Interviewer: The starting design is an antibody Fv against acetyl-CoA carboxylase from Lacticaseibacillus, possibly just one domain of the enzyme.

The target sequence is: MNKDAKIICDRIDQHFHPRRNHQYHIDVVNVSFLGKFNFFYKDMSKTERQRSIPLHSVESQDIEYLQQILRGISEHTNLSFEFHGFINGERWASNDRIIERQPSEMELSDGNPF

The starting design is: VH: QITLKESGPTLVKPTQTLTLTCSFSGFSLSGMIVDVGWIRQPPGKALEWLALIYYDDDTRHTTSLKTRLTISKDTSKNQVVLTMTNMDPVDTATYYCARMSRSIYGNDYYPAIWGQGTTVTVSS VL: ELVLTQPPSVSAAPGQKVTISCSGSSSKFGRLLVSWYQQLPGTAPKLLIYDNNPRPSGIPDRFSGSKSGTSATLGITGLQTGDEADYYCGTAASSNNPGVFGGGTELTVL

Structure prediction before any mutation:
């Protein structure tokens, strides 16, 4: 398993205690201006404050390396990914698919000027 | 080690309702993010998707069979249950349950770990 | 409606290489993710390849996957008599689609 993926998986296991009426996912945040990918464990409820637990920060801008991490995580857990901070239309490195990113707040409020 | 096992009747008469269970060992449904699918294979024919249940109890069904299929989870028994109504001889098949794994590229799921299968014959 | 077409059979000698194709009937196939499964006689299917090309842990690197346009390919090198099986391609299930399997390919090792 990739070293960064192992850290992320170990920390998911430390915090994962599933509760009824809660939904869980992993936020993958591309902080491109800092050259980092940040990973968060998200605990969502309609009636309670959502929780965001930092899992790991990876100093990289390499999409192919990100894919290696995501493979390790996916072999460990079925938690869904949400992708934030990626450029609209950006593609995966080894697959010609567009990264299905979450829109930014600007894009949601009044449309993306681009 | 995670294993899955299908159980249910081996013979069903036409029009009857089939109920199959998928039992898990090596993990608990209440303690893990686990998504489960059902696939069947008629004798000498290809694999066919039936239904999928996600860890949060959301479900999907093959469109052509949607009105005949129900999939549910019983966490107290550590089981997933498939029910198929109005059985017909063409439904004779080996029925598999599988633990689903998720794609790294999106929220698409594929059957990664399969049970042994259980053969169901529909005959009068 | 998407249909996945595979050759009904392929054969090759031990130690040789074989490829098995999987063709999609629709342009949608180009954006779909393909898995490959081995079904030995009398057994359940076993996952060989997911997301077009990665191998799960425990699958030897003589199995390979690729995908281009409307076609996906499973490659098997260094054929062994134990590879004699049926091979299926399939698309992943999503919220909008349950997925589709190909008709299967019978591999004979001669």

How does it sit?

Designer: Every structure and binding effect here comes from computation, not measurement. Binder residues carry HC or LC, for heavy or light chain, and all others are the target's. Numbering runs sequentially along each chain, with no antibody scheme.

In CDR-H1, HC Ile33 rests against target Phe16, Asn78 and Leu79, while HC Asp35 hydrogen-bonds to Asn78. In CDR-H3, HC Ile104 lies on a target helix, and HC Tyr105 meets the loop residues from Trp92 to Arg97. The light chain reaches Arg71, Glu75 and Arg97. Each trial is compared with the baseline, the best design so far.

Interviewer: Does tryptophan in place of HC Tyr109, with asparagine in place of LC Tyr50, make the binder stick better?

Designer: No, predicted binding stays roughly where it was. In CDR-H3, HC Tyr109 only grazes Asn78, and tryptophan finds no lasting partner. In the framework, LC Tyr50 hydrogen-bonds to Glu75, whereas the shorter asparagine just brushes Arg71. New bonds elsewhere, including one from HC Arg99 to the Glu75 backbone, may compensate.

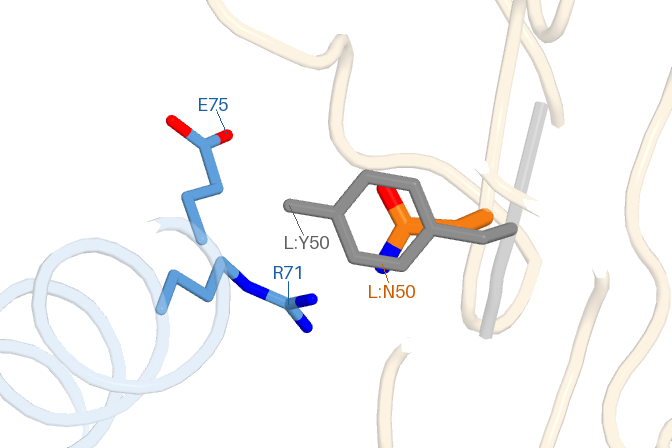
Asparagine (orange) in place of LC Tyr50 (gray), with target Arg71 and Glu75 (blue). Throughout, dashed lines are the polar contacts of just the one model drawn; the text goes by what most predictions agree on, which may be fewer bonds.

Interviewer: Is asparagine in place of HC Asp56 likely to hurt the interaction?

Designer: No, it is expected to stay the same. This CDR-H2 aspartate hardly reaches Gln23, and asparagine makes no regular contact, so the charge seems unimportant here.

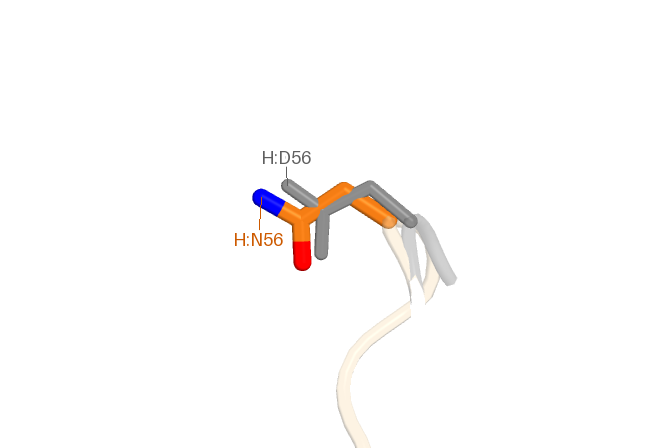
Asparagine in place of HC Asp56, with the old binder laid onto the new pose and no target residue close enough to draw.

Interviewer: How does leucine in place of HC Tyr105 affect the thermodynamic favourability of binding?

Designer: It is predicted to go down. The tyrosine lies against Trp92, Asn95 and Arg97 and hydrogen-bonds to Ser94. Leucine has neither its flat ring nor its hydroxyl, which may explain the loss, but the variant's pose is too uncertain to describe new contacts.

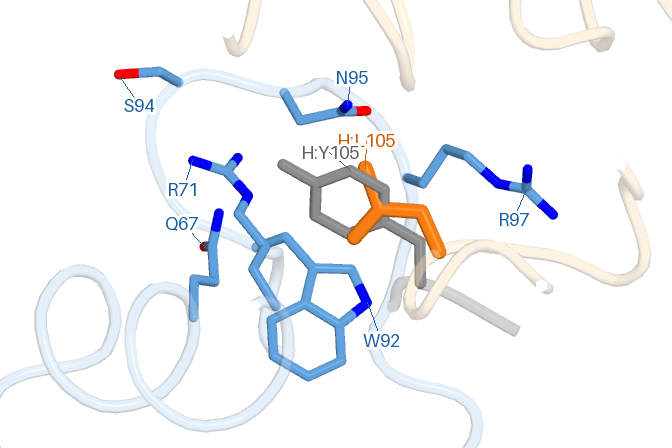
Leucine in place of HC Tyr105, with target Trp92, Ser94, Asn95 and Arg97.

Interviewer: Does glutamine in place of HC Asp35, with asparagine in place of HC Tyr105, improve binding?

Designer: No, predicted binding is far worse. The swaps replace both the aspartate that bonds to Asn78 and the ring beside Trp92. The variant cannot be placed reliably, and this trial alone cannot divide the blame.

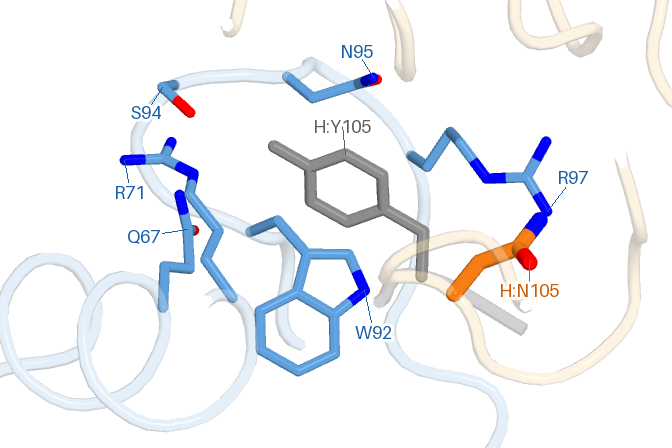
Asparagine in place of HC Tyr105, laid onto the earlier design's pose, with target Trp92, Ser94, Asn95 and Arg97.

Interviewer: Would phenylalanine in place of LC Asn52, with serine in place of LC Pro54, hurt?

Designer: No, the modelled interaction is about as strong. Both sit in CDR-L2. Phenylalanine loses a faint touch on Asn95, and serine only skims Arg71, where proline packs. HC Tyr105 gains a hydrogen bond to Gln67, while HC Asp108 loses its salt bridge to Arg97. These changes may be minor or may cancel.

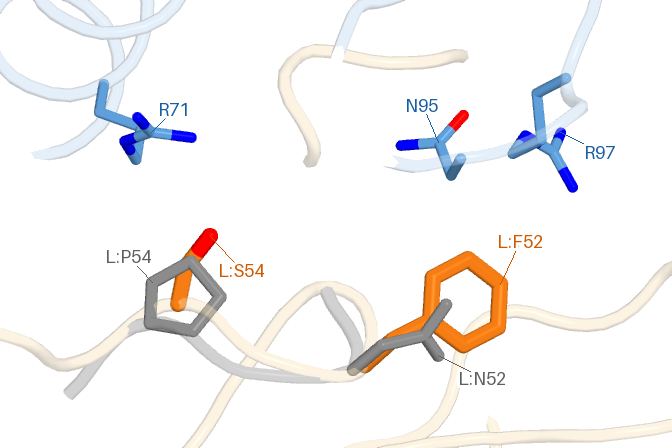
Serine in place of LC Pro54 and phenylalanine in place of LC Asn52, with target Arg71, Asn95 and Arg97.

Interviewer: What happens to favourability with glycine in place of HC Ser101 and phenylalanine in place of LC Tyr50?

Designer: It is essentially unaffected in the prediction. Glycine, like serine, only brushes Asn78 from CDR-H3. Phenylalanine lacks the hydroxyl that bonds to Glu75, so that bond again looks dispensable, although new ones, such as LC Asn53 to the Ser94 backbone, could mask a cost.

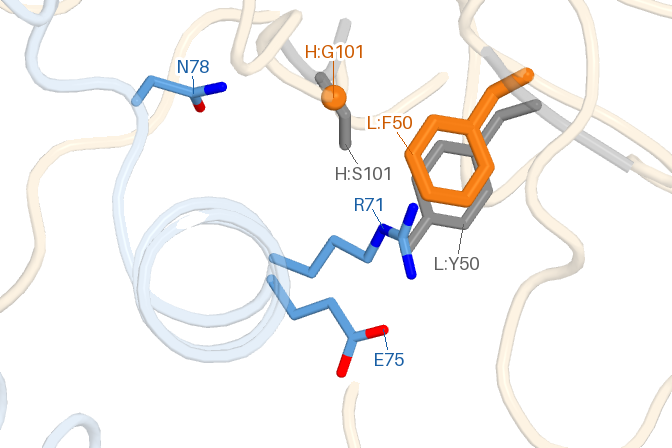
Phenylalanine in place of LC Tyr50 and glycine in place of HC Ser101, with target Arg71, Glu75 and Asn78.

Interviewer: Does phenylalanine in place of HC Tyr105 tighten binding?

Designer: No, computed binding is about level. The ring keeps Trp92 and picks up Gln67, while the Ser94 bond and the packing against Asn95 and Arg97 go. Set beside leucine, this suggests that the aromatic ring matters more than the hydroxyl.

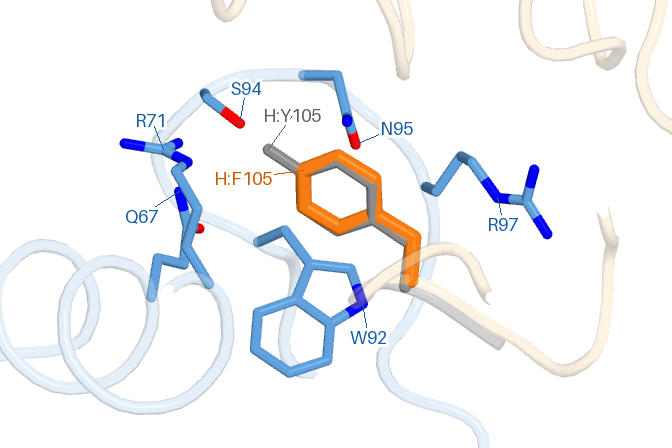
Phenylalanine in place of HC Tyr105, with target Gln67, Trp92, Ser94, Asn95 and Arg97.

Interviewer: Is asparagine in place of HC Tyr105, on its own, likely to hurt?

Designer: Yes, it is predicted to hurt badly. No dependable pose emerges, but a small polar amide is presumably a poor substitute for a broad ring against Trp92. This swap could account for the earlier paired loss, leaving the effect of HC Gln35 unknown.

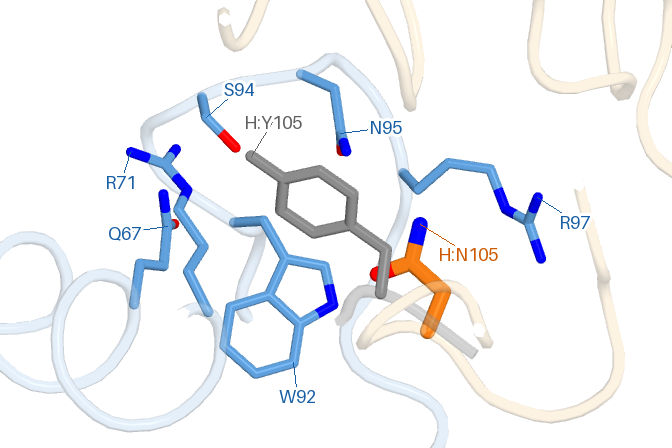
Asparagine in place of HC Tyr105, with target Trp92, Ser94, Asn95 and Arg97.

Interviewer: How does favourability respond to lysine in place of HC Arg102?

Designer: It goes up in the prediction, and this becomes the baseline. The CDR-H3 arginine rests against Ser80. Lysine keeps that contact, adds packing against Asn78 and bonds to it through its own backbone. Both are positive, so the slimmer tip may let the loop settle closer.

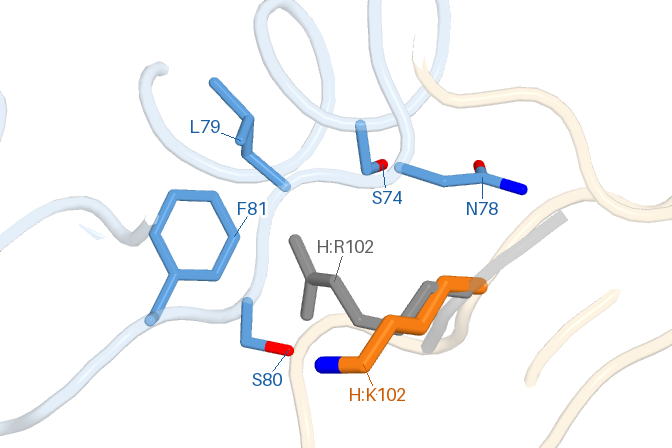
Lysine in place of HC Arg102, with target Asn78, Leu79 and Ser80.

Interviewer: Does isoleucine in place of LC Leu33 make it stick better?

Designer: No, predicted binding hardly moves. The CDR-L1 leucine leans on Arg97, while isoleucine, branching nearer its backbone, only grazes Asn95 and Arg97. That packing seems to contribute little, and the baseline keeps leucine.

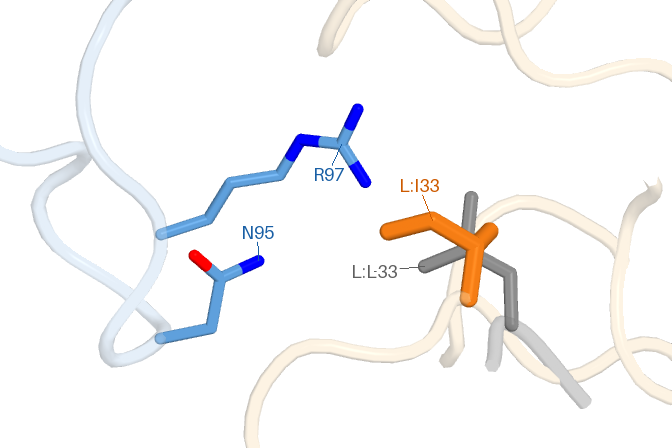
Isoleucine in place of LC Leu33, with target Asn95 and Arg97.

Interviewer: Would threonine in place of HC Asp108 weaken the interaction?

Designer: No, it is expected to stay about the same. The CDR-H3 aspartate forms a salt bridge with Arg97, and neutral threonine has no persistent contact. The bridge may barely repay the cost of taking its charges out of water.

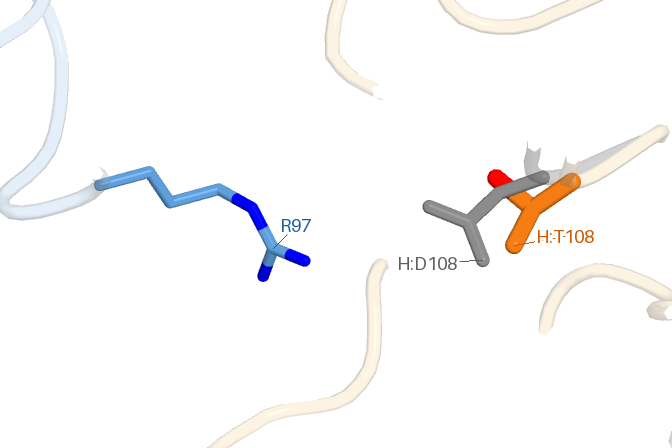
Threonine in place of HC Asp108, with target Arg97.

Interviewer: What does alanine in place of HC Ile33 do to favourability?

Designer: Predicted favourability rises greatly, and alanine joins HC Lys102 in the baseline. It keeps isoleucine's contacts with Phe16 and Leu79, but trades packing against Asn78 for a hydrogen bond between their backbones. HC Met32 now meets His76, and HC Asp35 nestles against Asn78, with a backbone hydrogen bond replacing its earlier one. HC Lys102 loses its Asn78 contacts.

A smaller side chain probably lets CDR-H1 fit more closely. The bond between backbones is unlikely to be the whole reason, since it also appears with isoleucine in both trials involving LC Tyr50, without a gain.

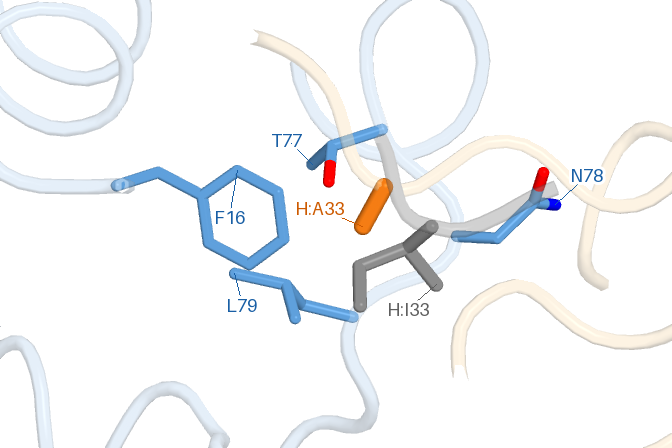
Alanine in place of HC Ile33, with target Phe16, Thr77, Asn78 and Leu79.

Interviewer: Does isoleucine in place of HC Tyr105 improve binding?

Designer: No, computed binding gets worse. In this baseline, tyrosine hydrogen-bonds to Arg71, Ser94 and Asn95 and lies against Trp92, Asn95 and Arg97. Isoleucine retains only Trp92. As with leucine, being hydrophobic appears insufficient without the ring.

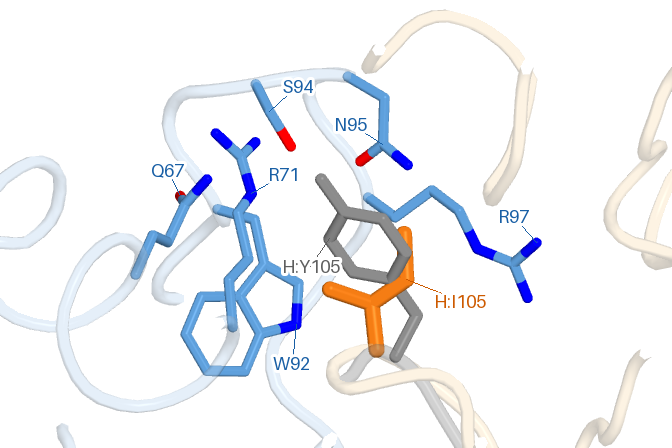
Isoleucine in place of HC Tyr105, with target Arg71, Trp92, Ser94, Asn95 and Arg97.

Interviewer: Is glutamate in place of HC Arg60, with tyrosine in place of HC Asp108, likely to hurt?

Designer: No, the pair is actually predicted to help, and both enter the baseline. At HC position 60, in CDR-H2, neither residue holds a target contact. HC Asp108 has none by now either, and tyrosine merely skims Arg97. Elsewhere, HC Lys102 regains its Asn78 contacts and HC Asp35 returns to its original bond. The swapped residues' own contacts do not explain the gain, and neither swap can take the credit alone.

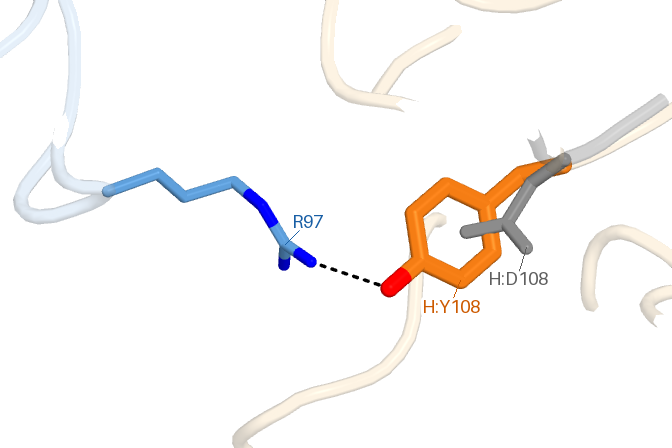
Tyrosine in place of HC Asp108, with target Arg97.

Interviewer: How is favourability affected by asparagine in place of LC Ser57?

Designer: It is computed to be about unchanged, so serine stays. This CDR-L2 residue only just reaches Glu75, and asparagine makes no stable contact. A hydrogen bond appears between HC Asn107 and Ser80, without evident benefit.

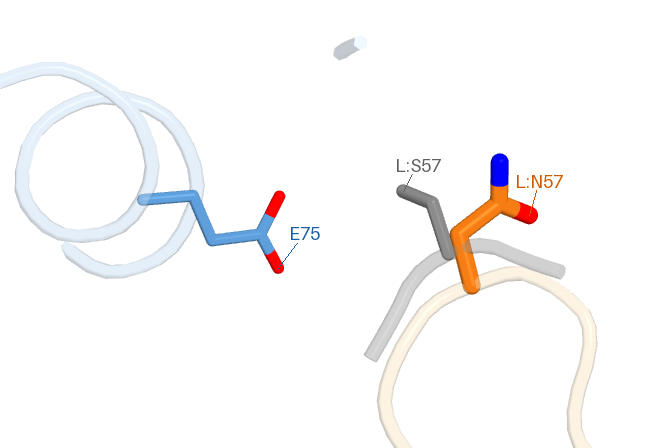
Asparagine in place of LC Ser57, with target Glu75.

Interviewer: Does leucine in place of HC Ala33 make the binder stick better?

Designer: No, predicted binding is much worse. Leucine touches Phe16, Asn78 and Leu79, as isoleucine does, but loses alanine's backbone bond to Asn78. Packing also disappears between HC Met32 and His76, HC Asp35 and Asn78, and HC Tyr55 and Phe16, though LC Tyr50 regains its Glu75 bond. Bulk here seems to hold the neighbours away from the target.

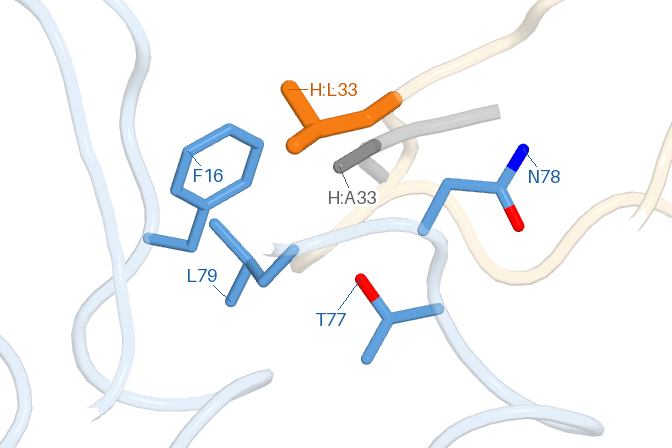
Leucine in place of HC Ala33, with target Phe16, Thr77, Asn78 and Leu79.

Interviewer: Would histidine in place of HC Lys102 hurt the interaction?

Designer: Yes, it is expected to. Lysine lies against Asn78 and bonds to it and to Ser80. Histidine instead meets Ser74, Leu79 and Phe81 and bonds to the Leu79 backbone. Other bonds shift too, with HC Tyr105 losing Arg71 and HC Tyr108 gaining Glu100. A shorter, mostly neutral ring may suit this spot less than a flexible amine, despite its new contacts.

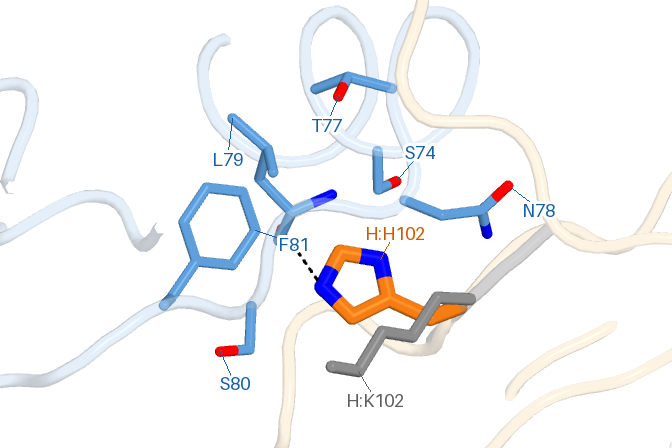
Histidine in place of HC Lys102, with target Ser74, Asn78, Leu79, Ser80 and Phe81.

Interviewer: Which design ranks highest overall?

Designer: The one with alanine in place of HC Ile33, glutamate in place of HC Arg60, lysine in place of HC Arg102 and tyrosine in place of HC Asp108. It is predicted to bind far better than the start, with a confidently modelled interface.

Its sequence is: VH: QITLKESGPTLVKPTQTLTLTCSFSGFSLSGMAVDVGWIRQPPGKALEWLALIYYDDDTEHTTSLKTRLTISKDTSKNQVVLTMTNMDPVDTATYYCARMSKSIYGNYYYPAIWGQGTTVTVSS VL: ELVLTQPPSVSAAPGQKVTISCSGSSSKFGRLLVSWYQQLPGTAPKLLIYDNNPRPSGIPDRFSGSKSGTSATLGITGLQTGDEADYYCGTAASSNNPGVFGGGTELTVL

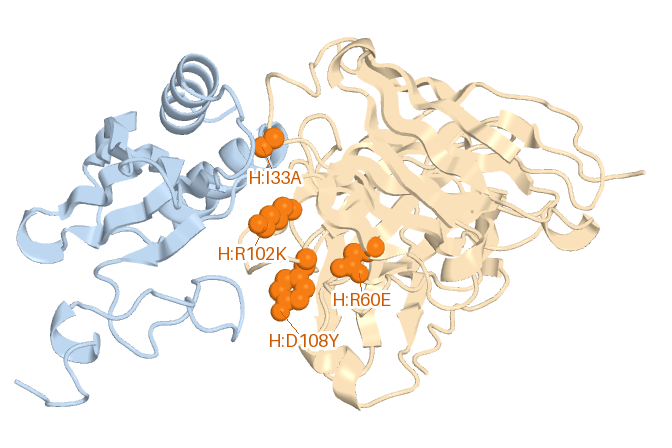
The whole final complex, with the target pale blue, the binder pale orange and the side chains that differ from the start as orange spheres.

Interviewer: What does this target want from a binder?

Designer: The predictions favour a close heavy-chain fit around target Asn78, which takes hydrogen bonds from HC Asp35 and the backbones of HC Ala33, HC Met100 and HC Lys102. At HC position 33, beside Phe16 and Leu79, they favour small alanine by a wide margin. At HC position 102, slender lysine does better than arginine or histidine.

They also favour an aromatic ring at HC position 105 against Trp92, with tyrosine and phenylalanine about equal where compared. HC Ile104 supplies hydrophobic contact with the helix at Gln67, Leu70 and Arg71, and HC Tyr55 covers Phe16 and Leu79, though neither is varied. HC Glu60 and HC Tyr108 are supported only as a pair.

The light-chain swaps tried, including those that remove the Glu75 bond, leave predicted binding about level, as does removing the salt bridge to Arg97. What the predictions most disfavour is bulk at HC position 33 and losing the ring at HC position 105, especially to a small polar side chain.